User: The target is the UPF0122 protein MYPE4850 from Malacoplasma.

Target sequence: MKELDLSQISLLIDFYGNLLTDKQLQNLIDYYFNDLSLSEIAANNNVSRTAIHDSIKKSKNELEQFENKLKFIYRFNLRKEIYKQIKDNNLLDQLLETEVEQLWKTK

Starting nanobody, numbered sequentially: EVQLVESGGGVVQPGGSLRLSCVASRIIFRLFTMAWYRQTPGNQRDWLATIGFVGRTSYADSVKGRFTVSRDNAKNTVYLQMNSLRPEDTALYYCRDMSWLYWGQGTLVTVSS

Predicted complex (target, then binder):
């Protein structure tokens, strides 16, 4: 159950996590990626377990709404299938370089 | 499908350093969150560090300040730089793809005098 949810949420975080506040994002990362319990996250942030649970639920819903509207994950999966058909290695390398997400690393 | 291959393990003295590598076979690596774990015999795998899509990193308290995770998306590679190694860091080290939940085979790190 949690692992199926993890695969889905991991892609949502990878594509849309930068649209969340730093606190929202860190709570998701701690819960889903860093093996922290709701109680451990709550203690680390000096808030109730319920507050962390509600934050995670809200953040997950926001990520799902971003994908419902923008379809970045869906469209990426379509491009991957097209890339597999490209035989020109130089062209493929150039296209793959556009997928390098340096723009999401704000400076 | 994803295939993950760790390397860089070995034997090192206390206080020494090692750099582990994890090469992913996926054609598009940059979009995945990756993590490092370690395991001693008879115990479950312990989370150590996570590196996200945009380079955001997190560390377990036991390694914070000593270990650094980084990535090179052009090479589909994630690194774990391990400094100030201690005997209790002796373990089998794994990388994990958090999007598809794949594990590598592991690379052994032994810290002994």
């Amino acid at each position: 159950m949690k692992e199926l949810d993890l695969s889905q949420i991991s892609l949502l975080i990878d594509f849309y996590g930068n649209l969340l506040t730093d606190k929202q994002l860190q709570n998701l990362i701690d819960y889903y990626f860093n093996d922290l319990s709701l109680s451990e996250i709550a203690a680390n942030n000096n808030v109730s377990r319920t507050a962390i649970h509600d934050s995670i639920k809200k953040s997950k819903n926001e990520l799902e709404q971003f994908e419902n509207k923008l379809k970045f994950i869906y469209r990426f999966n379509l491009r991957k299938e097209i890339y597999k058909q490209i035989k020109d290695n130089n062209l493929l390398d150039q296209l793959l370089e556009t997928e390098v997400e340096q723009l999401w690393k704000t400076k | 499908e994803v295939q993950l291959v760790e390397s860089g393990g070995g034997v090192v003295q206390p206080g020494g350093s090692l750099r582990l590598s994890c090469v992913a076979s996926r054609i598009i690596f940059r979009l995945f969150t990756m993590a490092w774990y370690r395991q001693t015999p008879g115990n479950q795998r312990d989370w150590l560090a996570t590196i996200g899509f945009v380079g955001r990193t997190s560390y377990a308290d036991s390694v914070k300040g000593r270990f650094t995770v980084s990535r090179d998306n052009a090479k589909n590679t994630v690194y774990l730089q391990m400094n100030s190694l201690r005997p209790e860091d002796t373990a089998l080290y794994y990388c994990r793809d958090m999007s598809w939940l794949y594990w590598g085979q592991g690379t052994l790190v032994t810290v002994s005098s």

Reply: All structures here are models, and every gain or loss in binding is computed rather than measured.

User: Determine whether binding rises after mutating the nanobody's phenylalanine 32 to leucine, phenylalanine 53 to tyrosine, methionine 98 to leucine and leucine 101 to methionine.

Reply: No, it is predicted to fall sharply. In the starting template, Phe32 in CDR1 touches the target's Leu11, Phe53 in CDR2 meets its Asp14, Glu101 and Trp104, and Met98 and Leu101 in CDR3 reach its Phe33 and Leu6. The mutations are conservative, yet the design has no reliable pose, leaving the cause unclear.

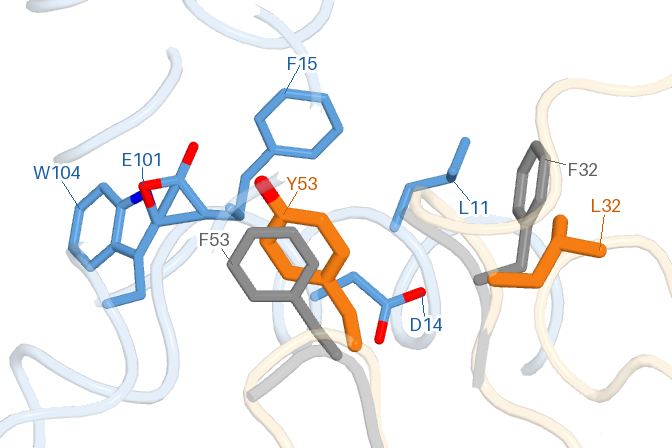
Phe53 to Tyr and Phe32 to Leu, overlaid on the template's pose near target Leu11, Asp14 and Trp104, with old side chains gray, new ones orange and target residues blue. Dashes in these pictures mark polar contacts in a single prediction; the description keeps to bonds found in a majority of the models.

User: What is the expected effect of arginine 26 to tyrosine, arginine 30 to leucine, phenylalanine 53 to tyrosine and serine 99 to lysine?

Reply: They are expected to diminish binding greatly. Arg26 has no steady partner, but leucine cannot keep Arg30's salt bridge to the target's Glu101. Lysine may also be too long where Ser99 sits against the target's Leu11 and Asp14. No dependable complex emerges to confirm either idea.

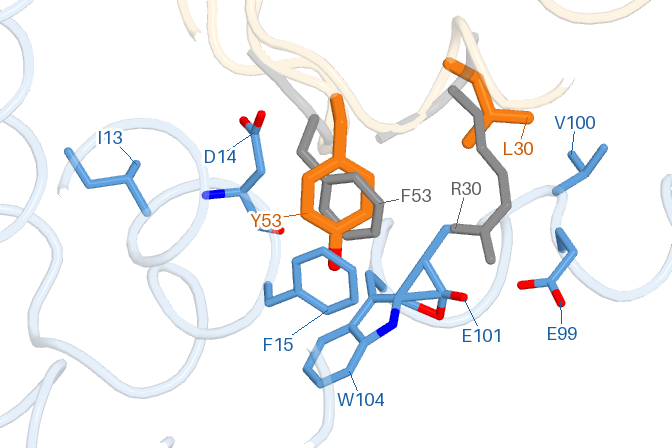
Phe53 to Tyr and Arg30 to Leu, overlaid on the template's pose near target Asp14, Glu101 and Trp104.

User: Claim: arginine 30 to lysine, threonine 33 to isoleucine, serine 58 to proline and leucine 101 to isoleucine make a better binder than the template. Agree or disagree?

Reply: Disagree; it is predicted to bind far worse, with no settled placement. Thr33 hydrogen-bonds to the target's Asp14, and Ser58 to its Gln26 and Asn34. Both hydroxyls disappear, which may matter more than the milder mutations at 30 and 101.

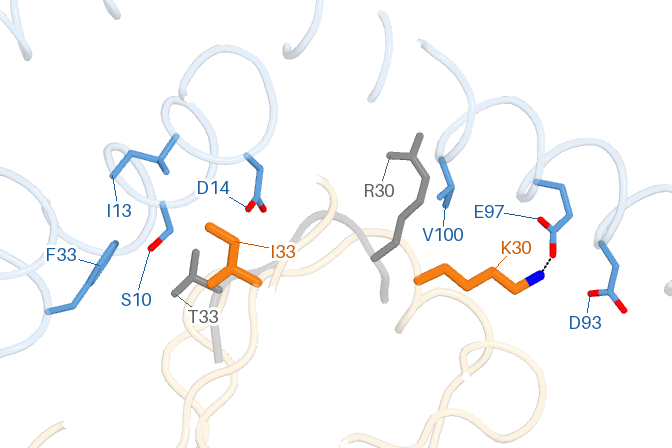
Arg30 to Lys and Thr33 to Ile, with target Asp14, Phe33 and Asp93.

User: Tell me whether affinity is gained or lost with arginine 30 to lysine, phenylalanine 53 to glycine, arginine 56 to glutamate and serine 99 to threonine.

Reply: Much predicted affinity is lost, and the docking is uncertain. Glycine removes the ring lying against the target's Trp104. Arg56 in CDR2 forms a salt bridge with the target's Asp22, which glutamate could repel.

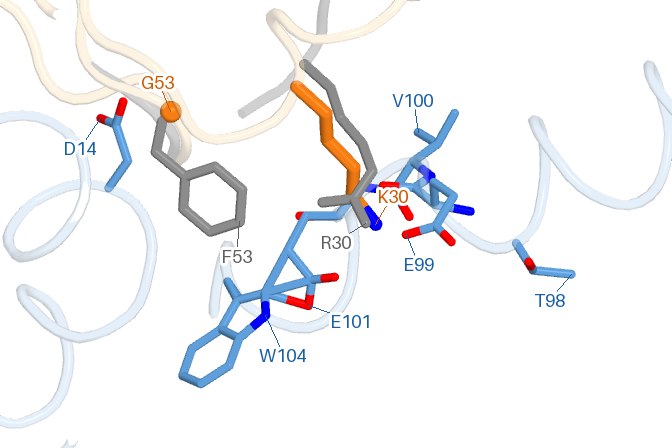
Arg30 to Lys and Phe53 to Gly, overlaid on the template's pose near target Asp14, Glu101 and Trp104.

User: Before I order phenylalanine 32 to methionine, phenylalanine 53 to tyrosine, arginine 96 to threonine and serine 99 to tyrosine, do they hurt binding?

Reply: Yes, predicted binding suffers badly, and no credible pose forms. Threonine gives up Arg96's salt bridge to the target's Glu3, while tyrosine at 99 may crowd the target helix carrying Ser7 and Leu11.

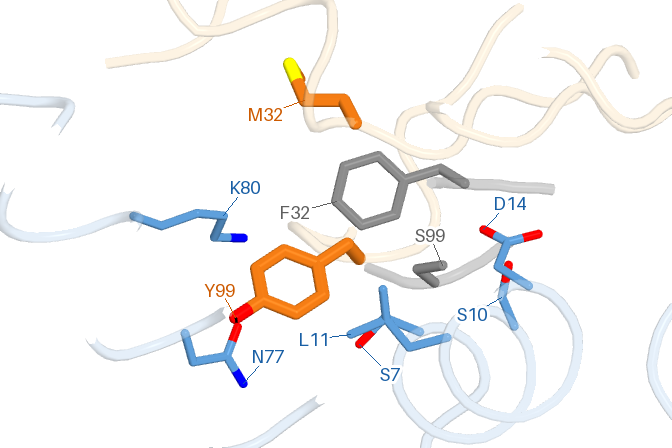
Ser99 to Tyr and Phe32 to Met, with target Ser7, Leu11 and Asp14.

User: Determine whether binding rises after isoleucine 28 to phenylalanine, phenylalanine 53 to arginine, arginine 56 to lysine and serine 99 to valine.

Reply: Yes, it is predicted to rise greatly, and this becomes the template. Phe28 keeps isoleucine's contacts with the target's Tyr83 and Leu96 and adds Lys80 and Lys84. Arg53 lies against the target's Asp14 and Phe15 and hydrogen-bonds to its Glu99 backbone, plausibly suiting this acidic area.

Lys56 loses the salt bridge to the target's Asp22 but retains Gln26 and Ile29. Val99 drops the hydrogen bond to the target's Asp14, keeping its backbone bond to Ser7 and its contact with Leu11. The credit belongs to the combination.

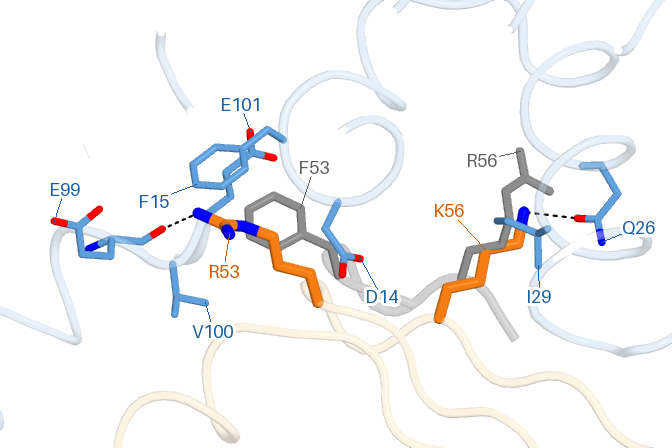
Phe53 to Arg and Arg56 to Lys, with target Asp14, Phe15, Gln26 and Glu99.

User: What should I expect from isoleucine 27 to leucine, phenylalanine 28 to tryptophan, arginine 53 to methionine and leucine 101 to asparagine?

Reply: Greatly diminished binding is expected, without a trustworthy pose. Ile27 and Phe28 cover the target's Leu92, Leu96 and Tyr83, where different shapes may fit poorly. Methionine lacks Arg53's charge, and asparagine puts a polar group beside the target's Leu6.

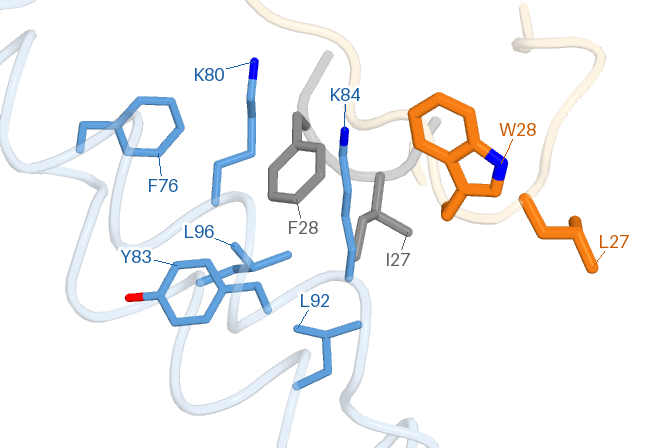
Phe28 to Trp and Ile27 to Leu, overlaid on the template's pose near target Tyr83, Leu92 and Leu96.

User: Claim: arginine 30 to phenylalanine, leucine 31 to tryptophan, phenylalanine 32 to arginine and arginine 53 to lysine beat the template. Agree or disagree?

Reply: Disagree; modelled binding is far worse and the placement unreliable. Phe32 now nestles among the target's Leu11, Asp14, Phe15 and Phe76, a mostly nonpolar spot that probably disfavors arginine. Phenylalanine also cannot keep Arg30's current salt bridge, to the target's Asp93.

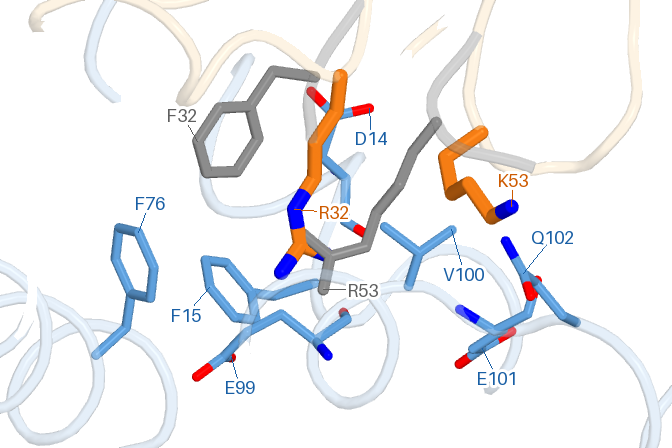
Arg53 to Lys and Phe32 to Arg, overlaid on the template's pose near target Asp14, Phe15 and Phe76.

User: Is affinity gained or lost with leucine 31 to threonine, arginine 53 to tryptophan, arginine 96 to asparagine and leucine 101 to valine?

Reply: Predicted affinity drops steeply, with no clear docking. Arg96 only grazes the target's Leu6 in this template. Likelier causes are losing Arg53's charge and shortening the leucines that reach the target's Phe76 and Leu6.

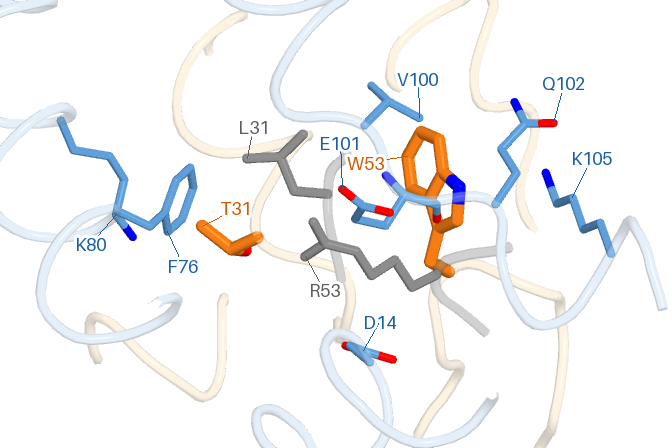
Arg53 to Trp and Leu31 to Thr, with target Asp14, Phe76 and Glu101.

User: Before I order phenylalanine 28 to tyrosine, arginine 30 to phenylalanine, leucine 31 to threonine and leucine 101 to isoleucine, do they hurt binding?

Reply: Yes, it suffers heavily in the prediction. Much of CDR1 changes at once, including an added hydroxyl where Phe28 meets the target's Tyr83 and Leu96. With no convincing complex, the contacts cannot identify a cause.

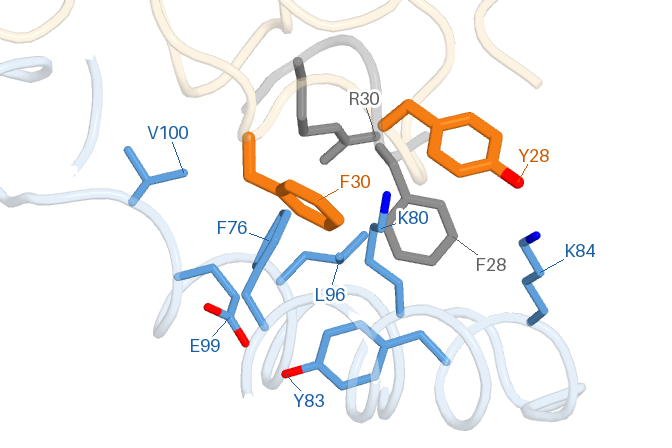
Phe28 to Tyr and Arg30 to Phe, with target Lys80, Tyr83 and Leu96.

User: Determine whether binding rises after phenylalanine 32 to tyrosine, threonine 33 to isoleucine, threonine 50 to isoleucine and arginine 53 to threonine.

Reply: No, a large fall is predicted, and the pose is unresolved. Thr33 and Thr50 hydrogen-bond to the target's Asp14 and Asn34, which isoleucine side chains cannot do. Threonine at 53 is probably too short to reach the target's Glu99 backbone.

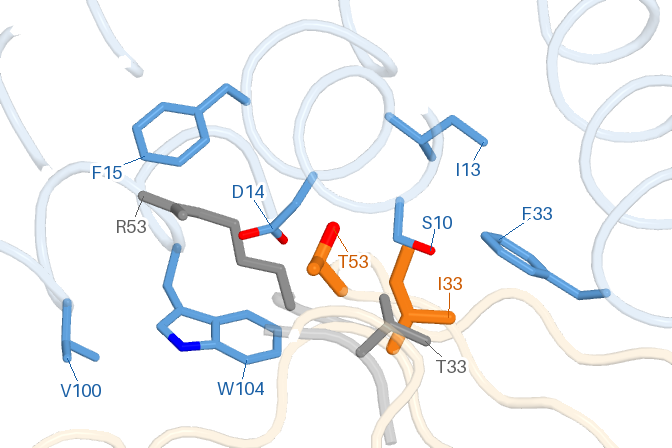
Arg53 to Thr and Thr33 to Ile, with target Asp14, Phe15 and Phe33.

User: What is the expected effect of leucine 31 to histidine, threonine 33 to valine, serine 58 to alanine and leucine 101 to isoleucine?

Reply: Binding is expected to weaken greatly, with no firm placement. Valine and alanine roughly preserve size but remove hydroxyls facing the target's Asp14 and Asn34. That suggests these polar contacts matter, although histidine beside the target's Phe76 could also contribute.

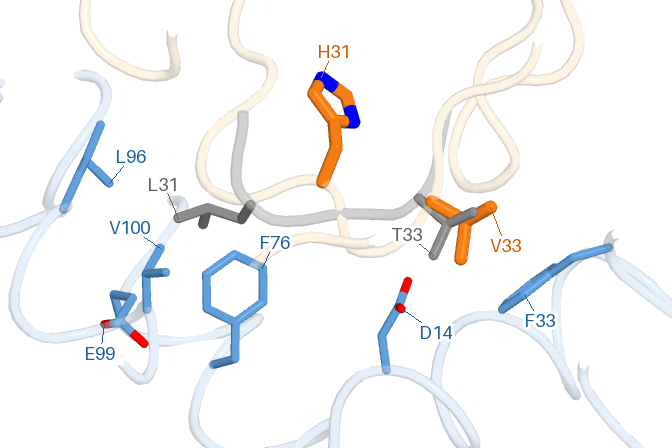
Leu31 to His and Thr33 to Val, overlaid on the template's pose near target Asp14, Phe33 and Phe76.

User: Claim: isoleucine 27 to leucine, leucine 31 to methionine, phenylalanine 32 to tryptophan and leucine 101 to phenylalanine improve on the template. Agree or disagree?

Reply: Disagree; it is computed to bind much worse and docks uncertainly. Every position stays hydrophobic, so shape may be the issue: Phe32's space between the target's Leu11, Phe15 and Phe76 may not accommodate tryptophan.

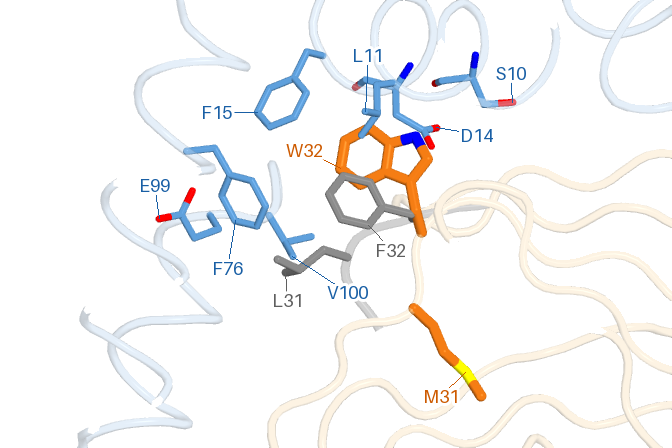
Phe32 to Trp and Leu31 to Met, overlaid on the template's pose near target Leu11, Phe15 and Phe76.

User: Tell me whether affinity is gained or lost with isoleucine 27 to valine, arginine 96 to phenylalanine, valine 99 to leucine and leucine 101 to phenylalanine.

Reply: The predicted loss is large, with no dependable pose. Val99 and Leu101 sit against the target helix bearing Leu6, Ser7 and Leu11. Larger side chains might push CDR3 away, breaking the backbone hydrogen bond to the target's Ser7.

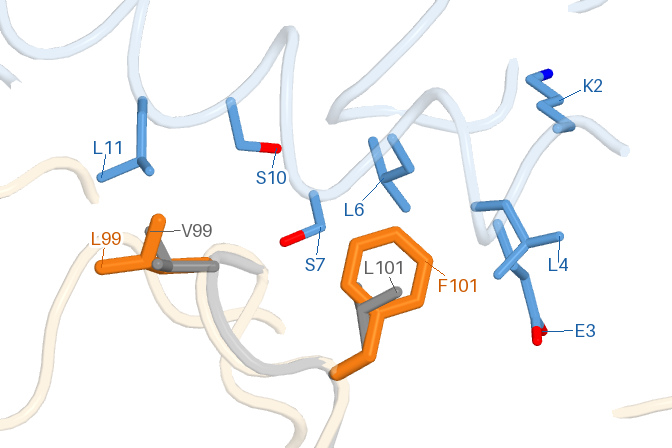
Val99 to Leu and Leu101 to Phe, overlaid on the template's pose near target Leu6, Ser7 and Leu11.

User: Before I order isoleucine 27 to arginine, arginine 30 to glycine, valine 54 to isoleucine and serine 58 to aspartate, do they hurt binding?

Reply: Yes, predicted binding suffers greatly, and the nanobody shifts. Arg27 abandons the target's Leu92 and Leu96, and Gly30 loses its Asp93. Ile54 merely brushes the target's Gln102, and Asp58 loses the hydrogen bond to its Asn34. The nanobody's Trp100 gains the target's Phe76 and Lys80, apparently too little to compensate.

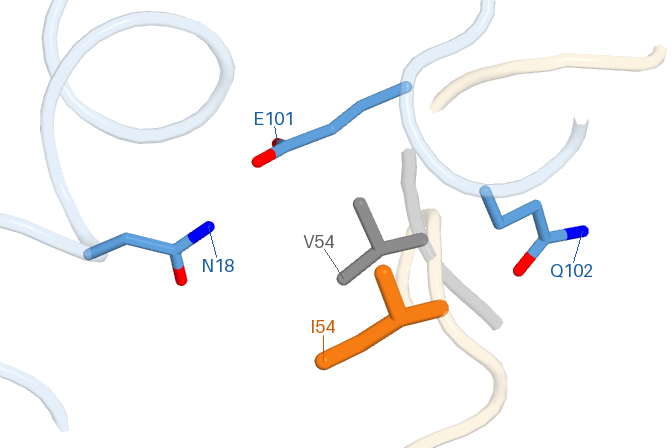
Val54 to Ile, with target Asn18, Glu101 and Gln102.

User: Determine whether binding rises after leucine 31 to phenylalanine, threonine 50 to isoleucine, serine 58 to arginine and arginine 96 to asparagine.

Reply: No, modelled binding falls steeply, leaving no reliable arrangement. Thr50 and Ser58 both hydrogen-bond to the target's Asn34. Isoleucine has no hydroxyl and arginine is much longer, so both links may be lost.

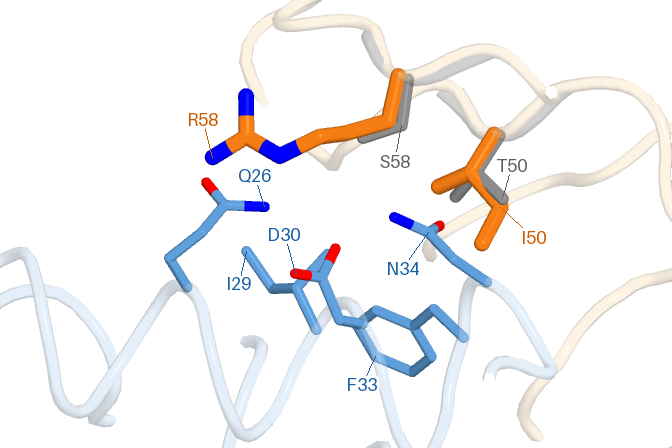
Ser58 to Arg and Thr50 to Ile, overlaid on the template's pose near target Gln26, Phe33 and Asn34.

User: What should I expect from leucine 31 to phenylalanine, phenylalanine 32 to tyrosine, threonine 33 to tyrosine and lysine 56 to glutamine?

Reply: Expect far weaker binding, with the docking in doubt. These mutations enlarge consecutive CDR1 residues. Crowding seems especially plausible where little Thr33 fits against the target's Asp14 and Phe33.

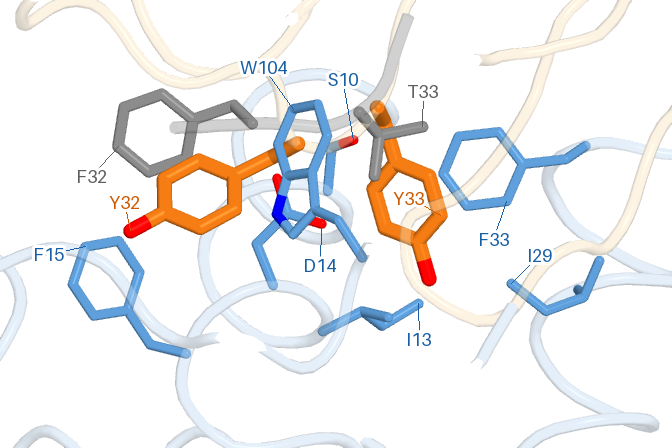
Phe32 to Tyr and Thr33 to Tyr, with target Asp14, Phe15 and Phe33.

User: Claim: arginine 30 to glycine, glycine 55 to phenylalanine, lysine 56 to arginine and threonine 57 to proline beat the template. Agree or disagree?

Reply: Agree, it is predicted to bind better and becomes the template. Gly55 and Thr57 have no steady partners, whereas Phe55 rests on the target's hydrophobic Ile13, Ile29 and Phe33, and Pro57 on its Trp104. Arg56 also meets that tryptophan, leaving the target's Gln26 and Ile29. The nanobody's Arg53 gains a hydrogen bond to the target's Asp14 backbone.

Gly30 gives up the salt bridge to the target's Asp93, so that bridge appears dispensable here. The new CDR2 packing may explain the gain, though no mutation is isolated.

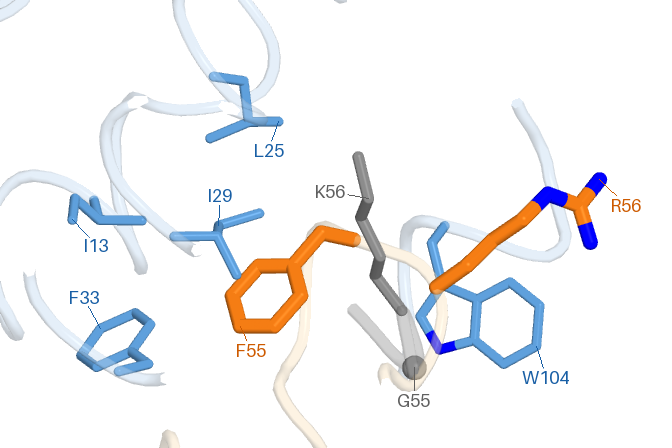
Gly55 to Phe and Lys56 to Arg, with the old binder overlaid on the new pose near target Ile13, Ile29, Phe33 and Trp104.

User: Is affinity gained or lost with phenylalanine 28 to isoleucine, arginine 53 to leucine, proline 57 to isoleucine and leucine 101 to alanine?

Reply: Predicted affinity drops sharply, with no settled pose. Arg53 now forms a salt bridge with the target's Asp14, which leucine cannot. Ile28 and Ala101 offer less surface to the target's Tyr83 and Leu6 patches, and losing proline may loosen CDR2 beside its Trp104.

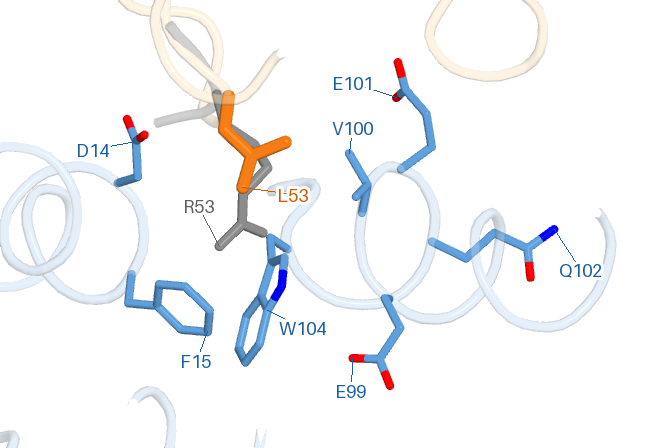
Arg53 to Leu, with target Asp14, Glu101 and Trp104.

User: Which design is best overall, and what does this target want?

Reply: It is the template carrying Phe28, Gly30, Arg53, Phe55, Pro57 and Val99, with Arg56 restored. It is predicted to bind far better than the start, with a confidently modelled interface.

Final sequence: EVQLVESGGGVVQPGGSLRLSCVASRIFFGLFTMAWYRQTPGNQRDWLATIGRVFRPSYADSVKGRFTVSRDNAKNTVYLQMNSLRPEDTALYYCRDMVWLYWGQGTLVTVSS

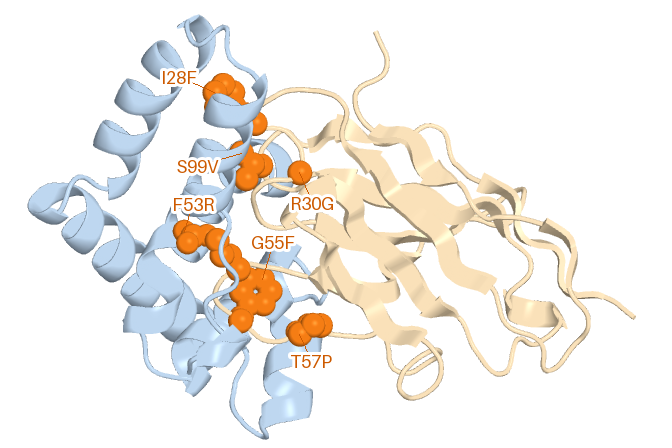
The final complex, with the target pale blue, the binder pale orange and side chains that differ from the start as orange spheres.

In CDR1, the predictions favor well-fitted hydrophobic residues: Ile27 and Phe28 against the target's Tyr83, Leu92 and Leu96, and Phe32 among its Leu11, Phe15 and Phe76. In CDR2, they favor arginine at 53 for the target's Asp14, an aromatic ring at 55 for its Ile13, Ile29 and Phe33, Arg56 and Pro57 against its Trp104, and small hydroxyl residues at 50 and 58 for its Asn34. In CDR3, they favor compact Val99 and Leu101 along the target's first helix, with backbone hydrogen bonds from Met98 and Val99 to its Ser10 and Ser7.

They disfavor replacing Arg53 or Phe32, removing the hydroxyls at 33, 50 and 58, and putting large side chains at 99. Because the mutations all come in groups, these preferences for individual positions remain inferences.